An arginine on one of the target's helices is the most distinctive residue of this site, and both chains of the starting antibody Fv close around it. The target is a helix-turn-helix domain-containing protein from Bacteroidales. Structures and outcomes alike are computed, and no measurement confirms whether a change helps or hurts binding.

Target: MEVVIIEKKAFEALLADVATLMGKVNVLSRKCNDRRLSNWLDGEDVCRMLRISPRTLQTLRDNRLIACSQINRKFFYKPEEVERILPLVDCYRPKNET

Starting design: VH: DVKLQESGGGLVQPGGSLKLSCAASGFTFSSFNMSWVRQTPEKRLEWVAYISIDGGNTYYPDTVKGRFTISRDNAKNTLYLQMNSLKEDTAMYYCARELLLLGHGVGMDVWGAGTTVTVSS VL: DIQMTQSPSSLSASLGGKVTITCKASQDISGYLAWYQHKPGKGPRLLIHYASDLQPGIPSRFSGSGSGRDYSFSISNLEPEDIATYYCLQDYEGFTFGGGTKLEIK

Predicted complex (target, then binder):
Amino acid sequence: MEVVIIEKKAFEALLADVATLMGKVNVLSRKCNDRRLSNWLDGEDVCRMLRISPRTLQTLRDNRLIACSQINRKFFYKPEEVERILPLVDCYRPKNET
Amino acid sequence: DVKLQESGGGLVQPGGSLKLSCAASGFTFSSFNMSWVRQTPEKRLEWVAYISIDGGNTYYPDTVKGRFTISRDNAKNTLYLQMNSLKEDTAMYYCARELLLLGHGVGMDVWGAGTTVTVSS
Amino acid sequence: DIQMTQSPSSLSASLGGKVTITCKASQDISGYLAWYQHKPGKGPRLLIHYASDLQPGIPSRFSGSGSGRDYSFSISNLEPEDIATYYCLQDYEGFTFGGGTKLEIK
Repeated sequence: MEVVIIEKKAFEALLADVATLMGKVNVLSRKCNDRRLSNWLDGEDVCRMLRISPRTLQTLRDNRLIACSQINRKFFYKPEEVERILPLVDCYRPKNET
Repeated sequence: DVKLQESGGGLVQPGGSLKLSCAASGFTFSSFNMSWVRQTPEKRLEWVAYISIDGGNTYYPDTVKGRFTISRDNAKNTLYLQMNSLKEDTAMYYCARELLLLGHGVGMDVWGAGTTVTVSS
Repeated sequence: DIQMTQSPSSLSASLGGKVTITCKASQDISGYLAWYQHKPGKGPRLLIHYASDLQPGIPSRFSGSGSGRDYSFSISNLEPEDIATYYCLQDYEGFTFGGGTKLEIK
């Protein structure tokens, strides 16, 4: 995938897509009402689920693209945050050459 | 044209201090994470500092942690590296712009030409 | 900490030929590897990111491949402008460069 698209315009497009996804996630959450929302994920879980590196997760955190909580220098993430951002991360995933 | 230009290098005694600057132009500086990378006399490249877009998060390898401080002034499109307690730090210092992909940043795509720091005994 | 072992440290090759440089990581880095060209007096130039993805404007005679811990970089149809030192970089966790490979054209 072309990485030159990380300019401001690409960043703003990401924020708009995130807002749209948040709306869809809220609708699904109300329909599921018994979901285990208390399950927090650690960084290894998030990297596995999003298929990203620890450094990429650090960048998402540092740029406030994923919400997290910090306890004793460790970061924890709600499952709904991971679900919210997953389609956007997949959308911009670089493609390997054939 | 996207451009980075370092300055502030020079000759310094062991234990001394030096502050490097990197002027950015041709892109929205405040939208990119930035790093300092140095090339040693042995021609090895070593990352030495990283800073997030708002300056709120900084990272260093153990070799320079506590001695070097990266900072940025987004209003002036300028990146800084304050280097203290200099010792085996002789190198060419480059500023570099992180290649930011959503979820998949790999490497740094724009670099300056570098500024030389010499620590002489 | 992730270590990168780059081989060889130097190369000499003929114009029009092909060379291959390798980097081995101390752990699986899942393709988070870049290749740089460095010429004296200039900053490093990003050639390839994510193991195999060519940067815009880089000739297709440059290529990269690999996965897991083992990565390769090749230059075909060598030209005089390819005289440089080449480095790999992992950014899976932190930043670690390979030791570099100096390429000369004989």

Numbering runs sequentially along each chain. Binder residues carry VH or VL, and all others belong to the target. The arginine, Arg55, forms salt bridges with VH Glu98 and VL Asp91. On one side, CDR-H2 meets Asp62, Asn63 and Arg64. On another, CDR-H3 reaches Leu88 and Tyr92.

With VL G31K, the first candidate is level with the start by the score. The glycine has no steady contact, and the lysine only grazes Asn96 and Thr98 in the target's tail. The mutation is not kept.

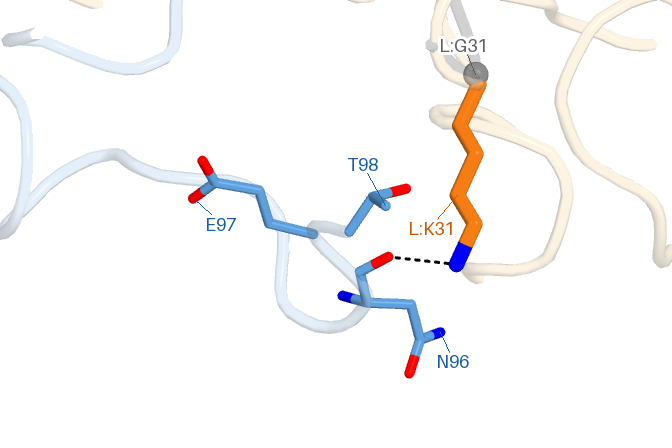
VL G31K near Asn96, Glu97 and Thr98, with the old side chain gray, the new one orange and target residues blue. In every panel, a dashed line is a polar contact in that particular model; the text counts only contacts that most of the models share.

Combining VH S52N and VH H104L gives a candidate that is expected to be a stronger binder. VH Ser52 hardly reaches Asp62, whereas the longer asparagine packs against it and hydrogen-bonds to its backbone and to Asn63. VH Leu104 trades the histidine's contacts with Arg93 and Pro94 for hydrophobic Val89, keeping Tyr92. The pose shifts, and either mutation could be responsible for the gain. Both enter the best design so far.

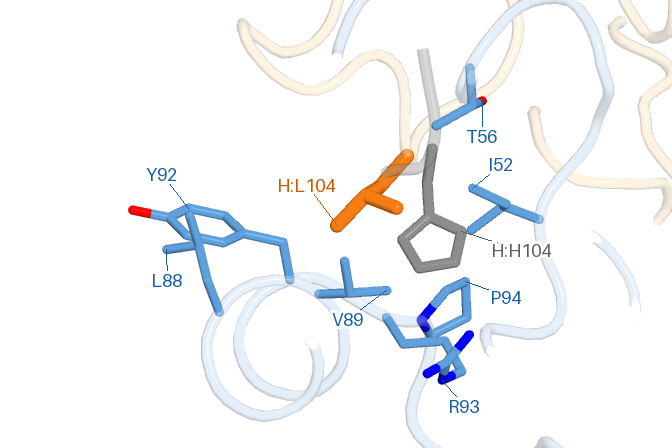
VH H104L among Leu88, Val89, Tyr92, Arg93 and Pro94.

VH Y59F with VL Y32Q is far inferior by the score. The first removes a hydroxyl from a tyrosine that hydrogen-bonds to Asp62, and the second removes a ring lying against Ile52 and Ser53. No reliable pose emerges to show which loss matters.

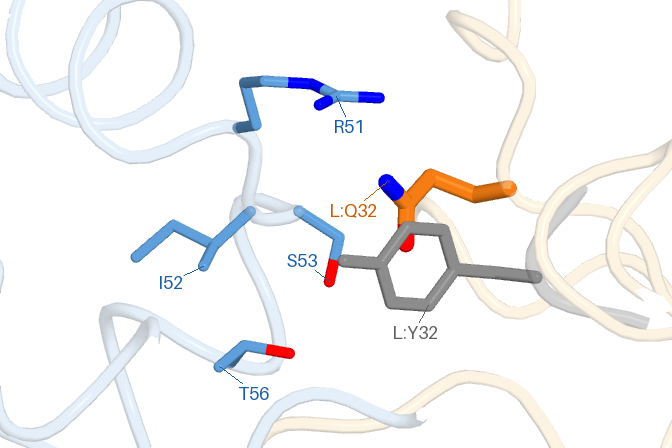
VL Y32Q beside Arg51, Ile52, Ser53 and Thr56.

A candidate carrying VH I53K and VH M108L is expected to be a much weaker binder. VH Ile53 rests on Asn63 and hydrogen-bonds to it through its own backbone, while VH Met108 has no steady contact. The model cannot place this variant with confidence.

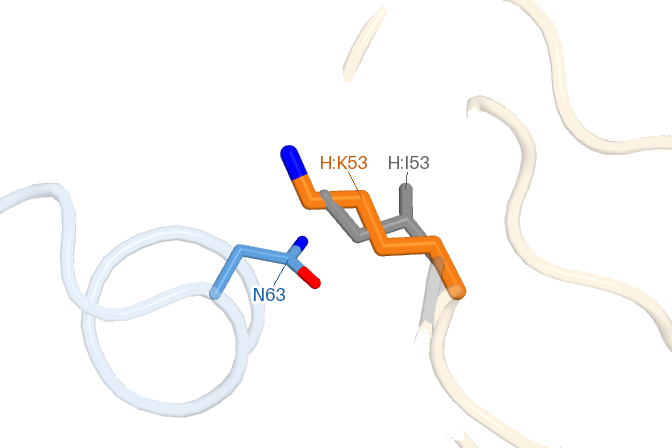
VH I53K next to Asn63.

Together, VH Y59L, VH L104N and VL Y92Q are far inferior by the score. They replace side chains that pack on three patches: Gln58 and Asp62, Val89 and Tyr92, and Ser53 and Pro54. Losing two rings and a hydrophobic side chain may be too much, though the uncertain pose leaves this untested.

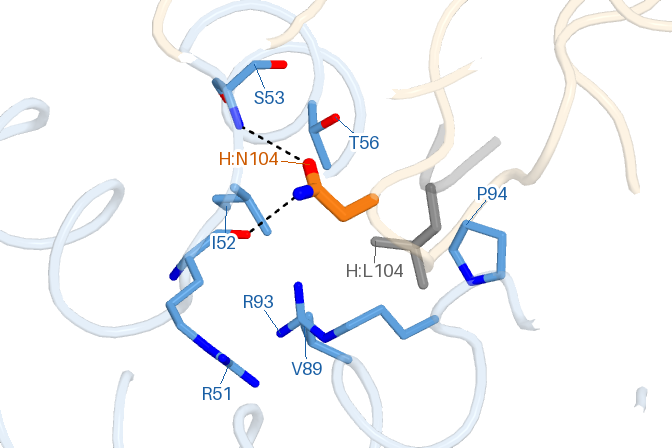
VH L104N with Ile52, Thr56, Val89, Arg93 and Pro94.

VH L101R makes no real difference by the score. The leucine only brushes Thr59 and Asn63, and the arginine finds no steady partner. Nearby, VH Leu102 loses packing while VH Leu104 picks up Leu60. The best design so far stands.

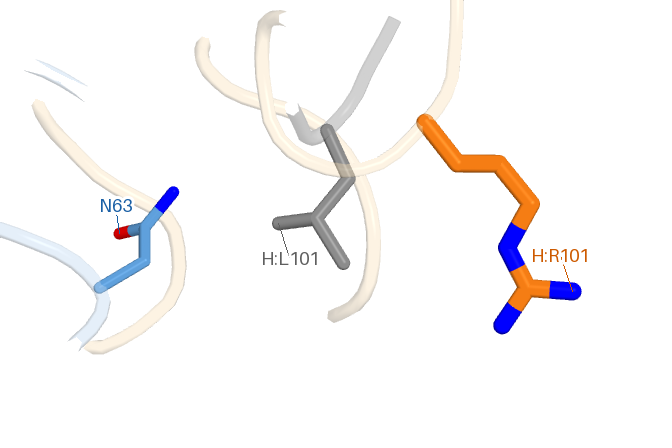
VH L101R near Asn63.

On its own, VH I53K is expected to make a weaker binder. The pose is again uncertain, but this isolates a cost of replacing the isoleucine on Asn63. A compact hydrophobic side chain probably sits better there than a long, charged one close to Arg64.

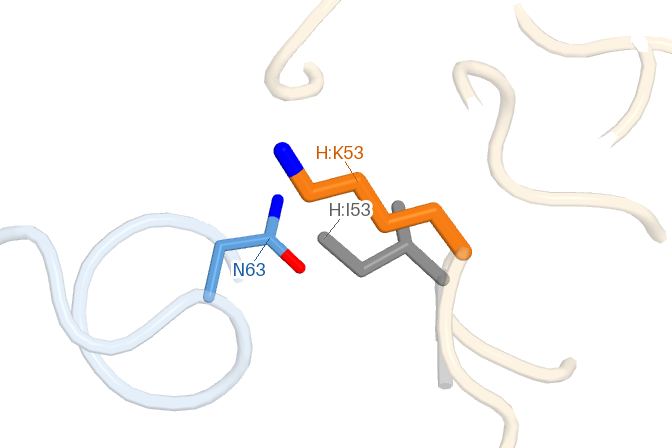
VH I53K alone, shown with Asn63.

The pair VL D91E and VL Y92Q is far inferior by the score. Glutamate keeps the charge that pairs with Arg55 but extends it by a carbon, and glutamine removes the ring on Ser53 and Pro54. Either could disturb the hold of CDR-L3 on the arginine, and there is no dependable pose to distinguish them.

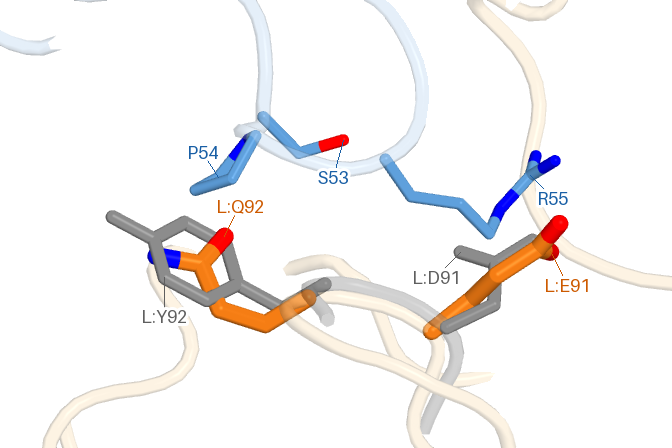
VL Y92Q and D91E laid onto the earlier design's pose, with Ser53, Pro54 and Arg55.

With VH G107I, the candidate is expected to be a stronger binder. Neither residue contacts the target steadily, yet the pose shifts. VH Tyr50 now packs on Arg55 and hydrogen-bonds to Asp62 instead of Thr59, and VH Leu100 settles on Thr56. Replacing flexible glycine with a branched residue may restrain CDR-H3 in a useful shape. The mutation is carried forward.

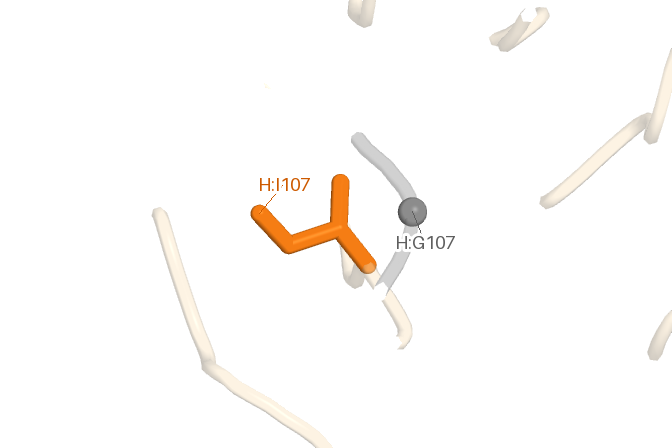
VH G107I, with no target residue close enough to draw.

Adding VH T28I, VH L101R and VL G31K makes a design that is superior by the score, and all three are kept. None of these positions has a steady target contact before or after. Elsewhere, Arg93 gains a hydrogen bond from VL Tyr32 and packing from VL Tyr50. Two of the mutations were neutral singly in earlier designs, but that does not establish VH T28I as the cause, and direct contacts offer no explanation.

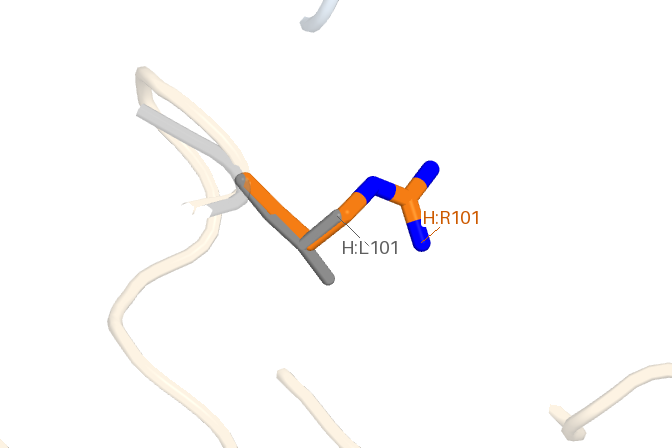
VH L101R, with the old binder laid onto the new pose and no target residue within drawing range.

VL D91K is expected to give a much weaker binder. By now the aspartate makes only glancing contact with Ser53 and Arg55, as does the lysine. Charge still acts at a distance, so a positive group near Arg55 is a plausible cause. Several contacts with Arg93 also disappear.

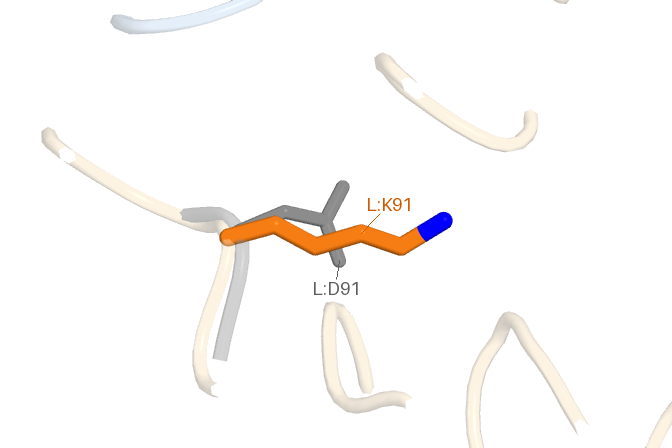
VL D91K, with no target residue near enough to be shown.

The candidate with VH L100Y is inferior by the score. Leucine packs on Thr56 and Thr59, while tyrosine moves along to Thr59 and Leu60, and VH Leu104 loses Arg93. The larger, more polar ring seems to fit this helix face less well.

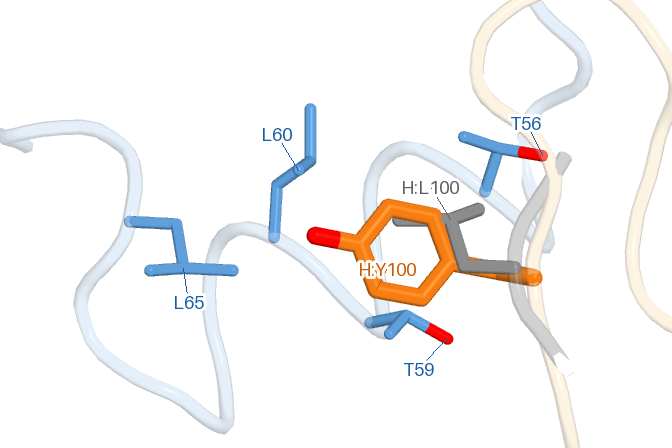
VH L100Y against Thr56, Thr59, Leu60 and Leu65.

VH N33D, VH L104V and VL Y32F together are expected to yield a weaker binder. VH Asp33 keeps the hydrogen bond to Asn63 but brings a negative charge near Asp62. The shorter VH Val104 gives up Arg93 and scarcely reaches Tyr92 and Pro94. VL Phe32 still packs on Ile52 and Ser53, without the tyrosine's hydrogen bonds to Arg93 and the Arg51 backbone. The cost cannot be assigned to any one of them.

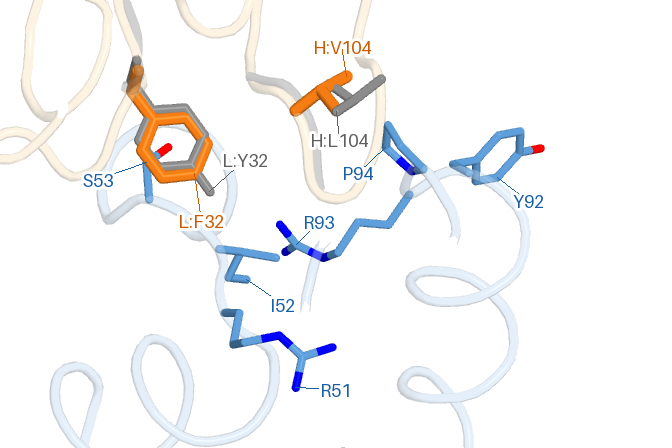
VL Y32F and VH L104V around Arg51, Ile52, Ser53, Tyr92, Arg93 and Pro94.

Pairing VH I53N with VH L100Q is far inferior by the score. The asparagine nearly loses touch with Asn63. The glutamine keeps the packing on Thr56 and Thr59 and adds hydrogen bonds to both, but VH Leu102 comes away from Leu60 and Leu88. The new polar bonds apparently fail to repay the lost hydrophobic packing.

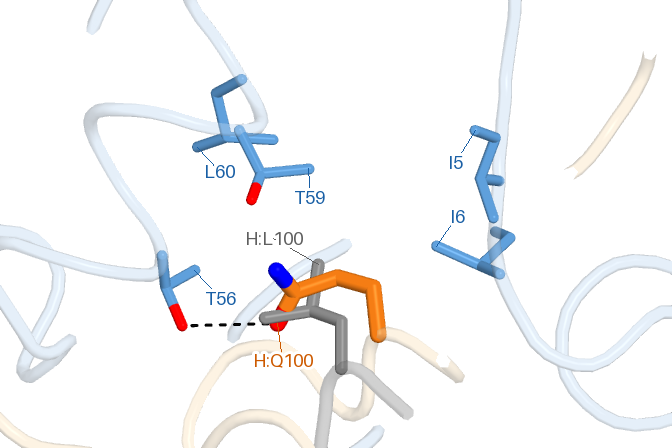
VH L100Q with Ile5, Ile6, Thr56, Thr59 and Leu60.

For VH N33D with VH I53S, the prediction is a weaker binder. Both new residues hydrogen-bond to Asn63, but the isoleucine's packing is gone, and Asp62 loses contacts with VH Tyr50 and VH Asn52. The added acid, the smaller side chain or both may unsettle this patch.

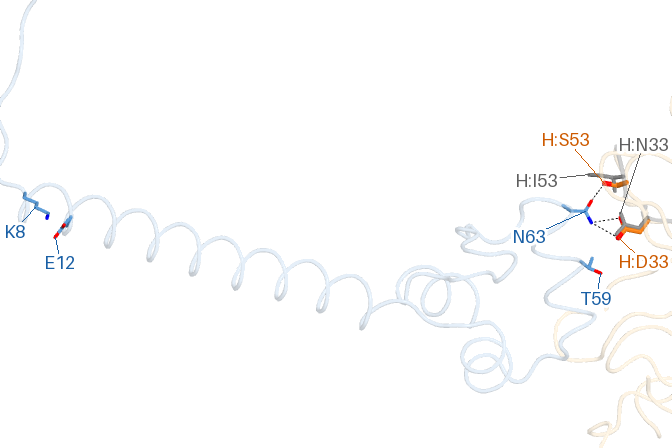
VH N33D and I53S, with Lys8, Glu12, Thr59 and Asn63.

The combination of VH L99V, VL Y32F and VL G94D is superior by the score and is kept. VH position 99 has no steady contact either way. VL Phe32 again retains Ile52 and Ser53 without the hydrogen bonds, so the hydroxyl looks dispensable here. VL Gly94 skims Arg55, and its replacement skims Gln58. Extra negative charge near the arginine may help, but the contacts do not account for the gain.

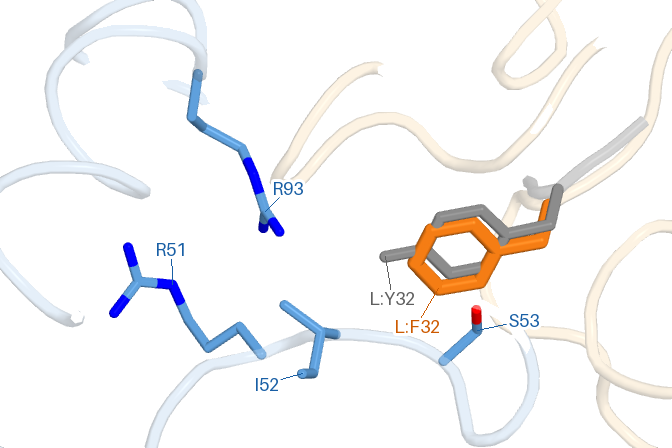
VL Y32F beside Arg51, Ile52, Ser53 and Arg93.

This candidate is the best overall and is expected to be a much stronger binder than the start, with a confidently modelled interface. It carries VH T28I, S52N, L99V, L101R, H104L and G107I, plus VL G31K, Y32F and G94D.

Final design: VH: DVKLQESGGGLVQPGGSLKLSCAASGFIFSSFNMSWVRQTPEKRLEWVAYINIDGGNTYYPDTVKGRFTISRDNAKNTLYLQMNSLKEDTAMYYCAREVLRLGLGVIMDVWGAGTTVTVSS VL: DIQMTQSPSSLSASLGGKVTITCKASQDISKFLAWYQHKPGKGPRLLIHYASDLQPGIPSRFSGSGSGRDYSFSISNLEPEDIATYYCLQDYEDFTFGGGTKLEIK

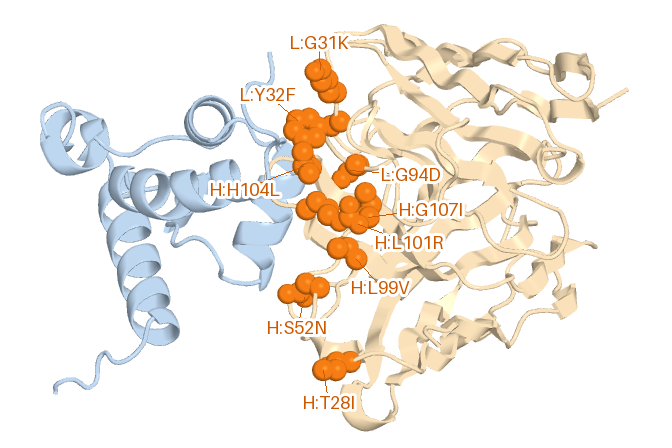
The whole final complex, with the target pale blue, the binder pale orange and side chains that differ from the start as orange spheres.

The predictions favor enclosing Arg55 with a salt bridge from VH Glu98, packing from VH Tyr50 and VH Val106, and a backbone hydrogen bond from VL Tyr92, with VL Asp91 retained nearby. Around Asp62 and Asn63 they favor neutral hydrogen-bonding side chains at VH 33, 50, 52 and 59, isoleucine at VH 53, and VH Asp54 to pair with Arg64. Leucines at VH 100 and 102 cover the surface from Thr56 and Leu60 to Leu88, Val89 and Tyr92, while aromatic rings at VL 32 and 92 cover Ile52, Ser53 and Pro54. Away from direct contact, isoleucine is preferred to glycine at VH 107.

The clearest things to avoid are lysine at VL 91 or VH 53 and tyrosine at VH 100. Aspartate at VH 33, polar replacements for the packing residues, and changes to VH Tyr59 or VL Tyr92 are also disfavored, though that evidence comes only from combined mutations.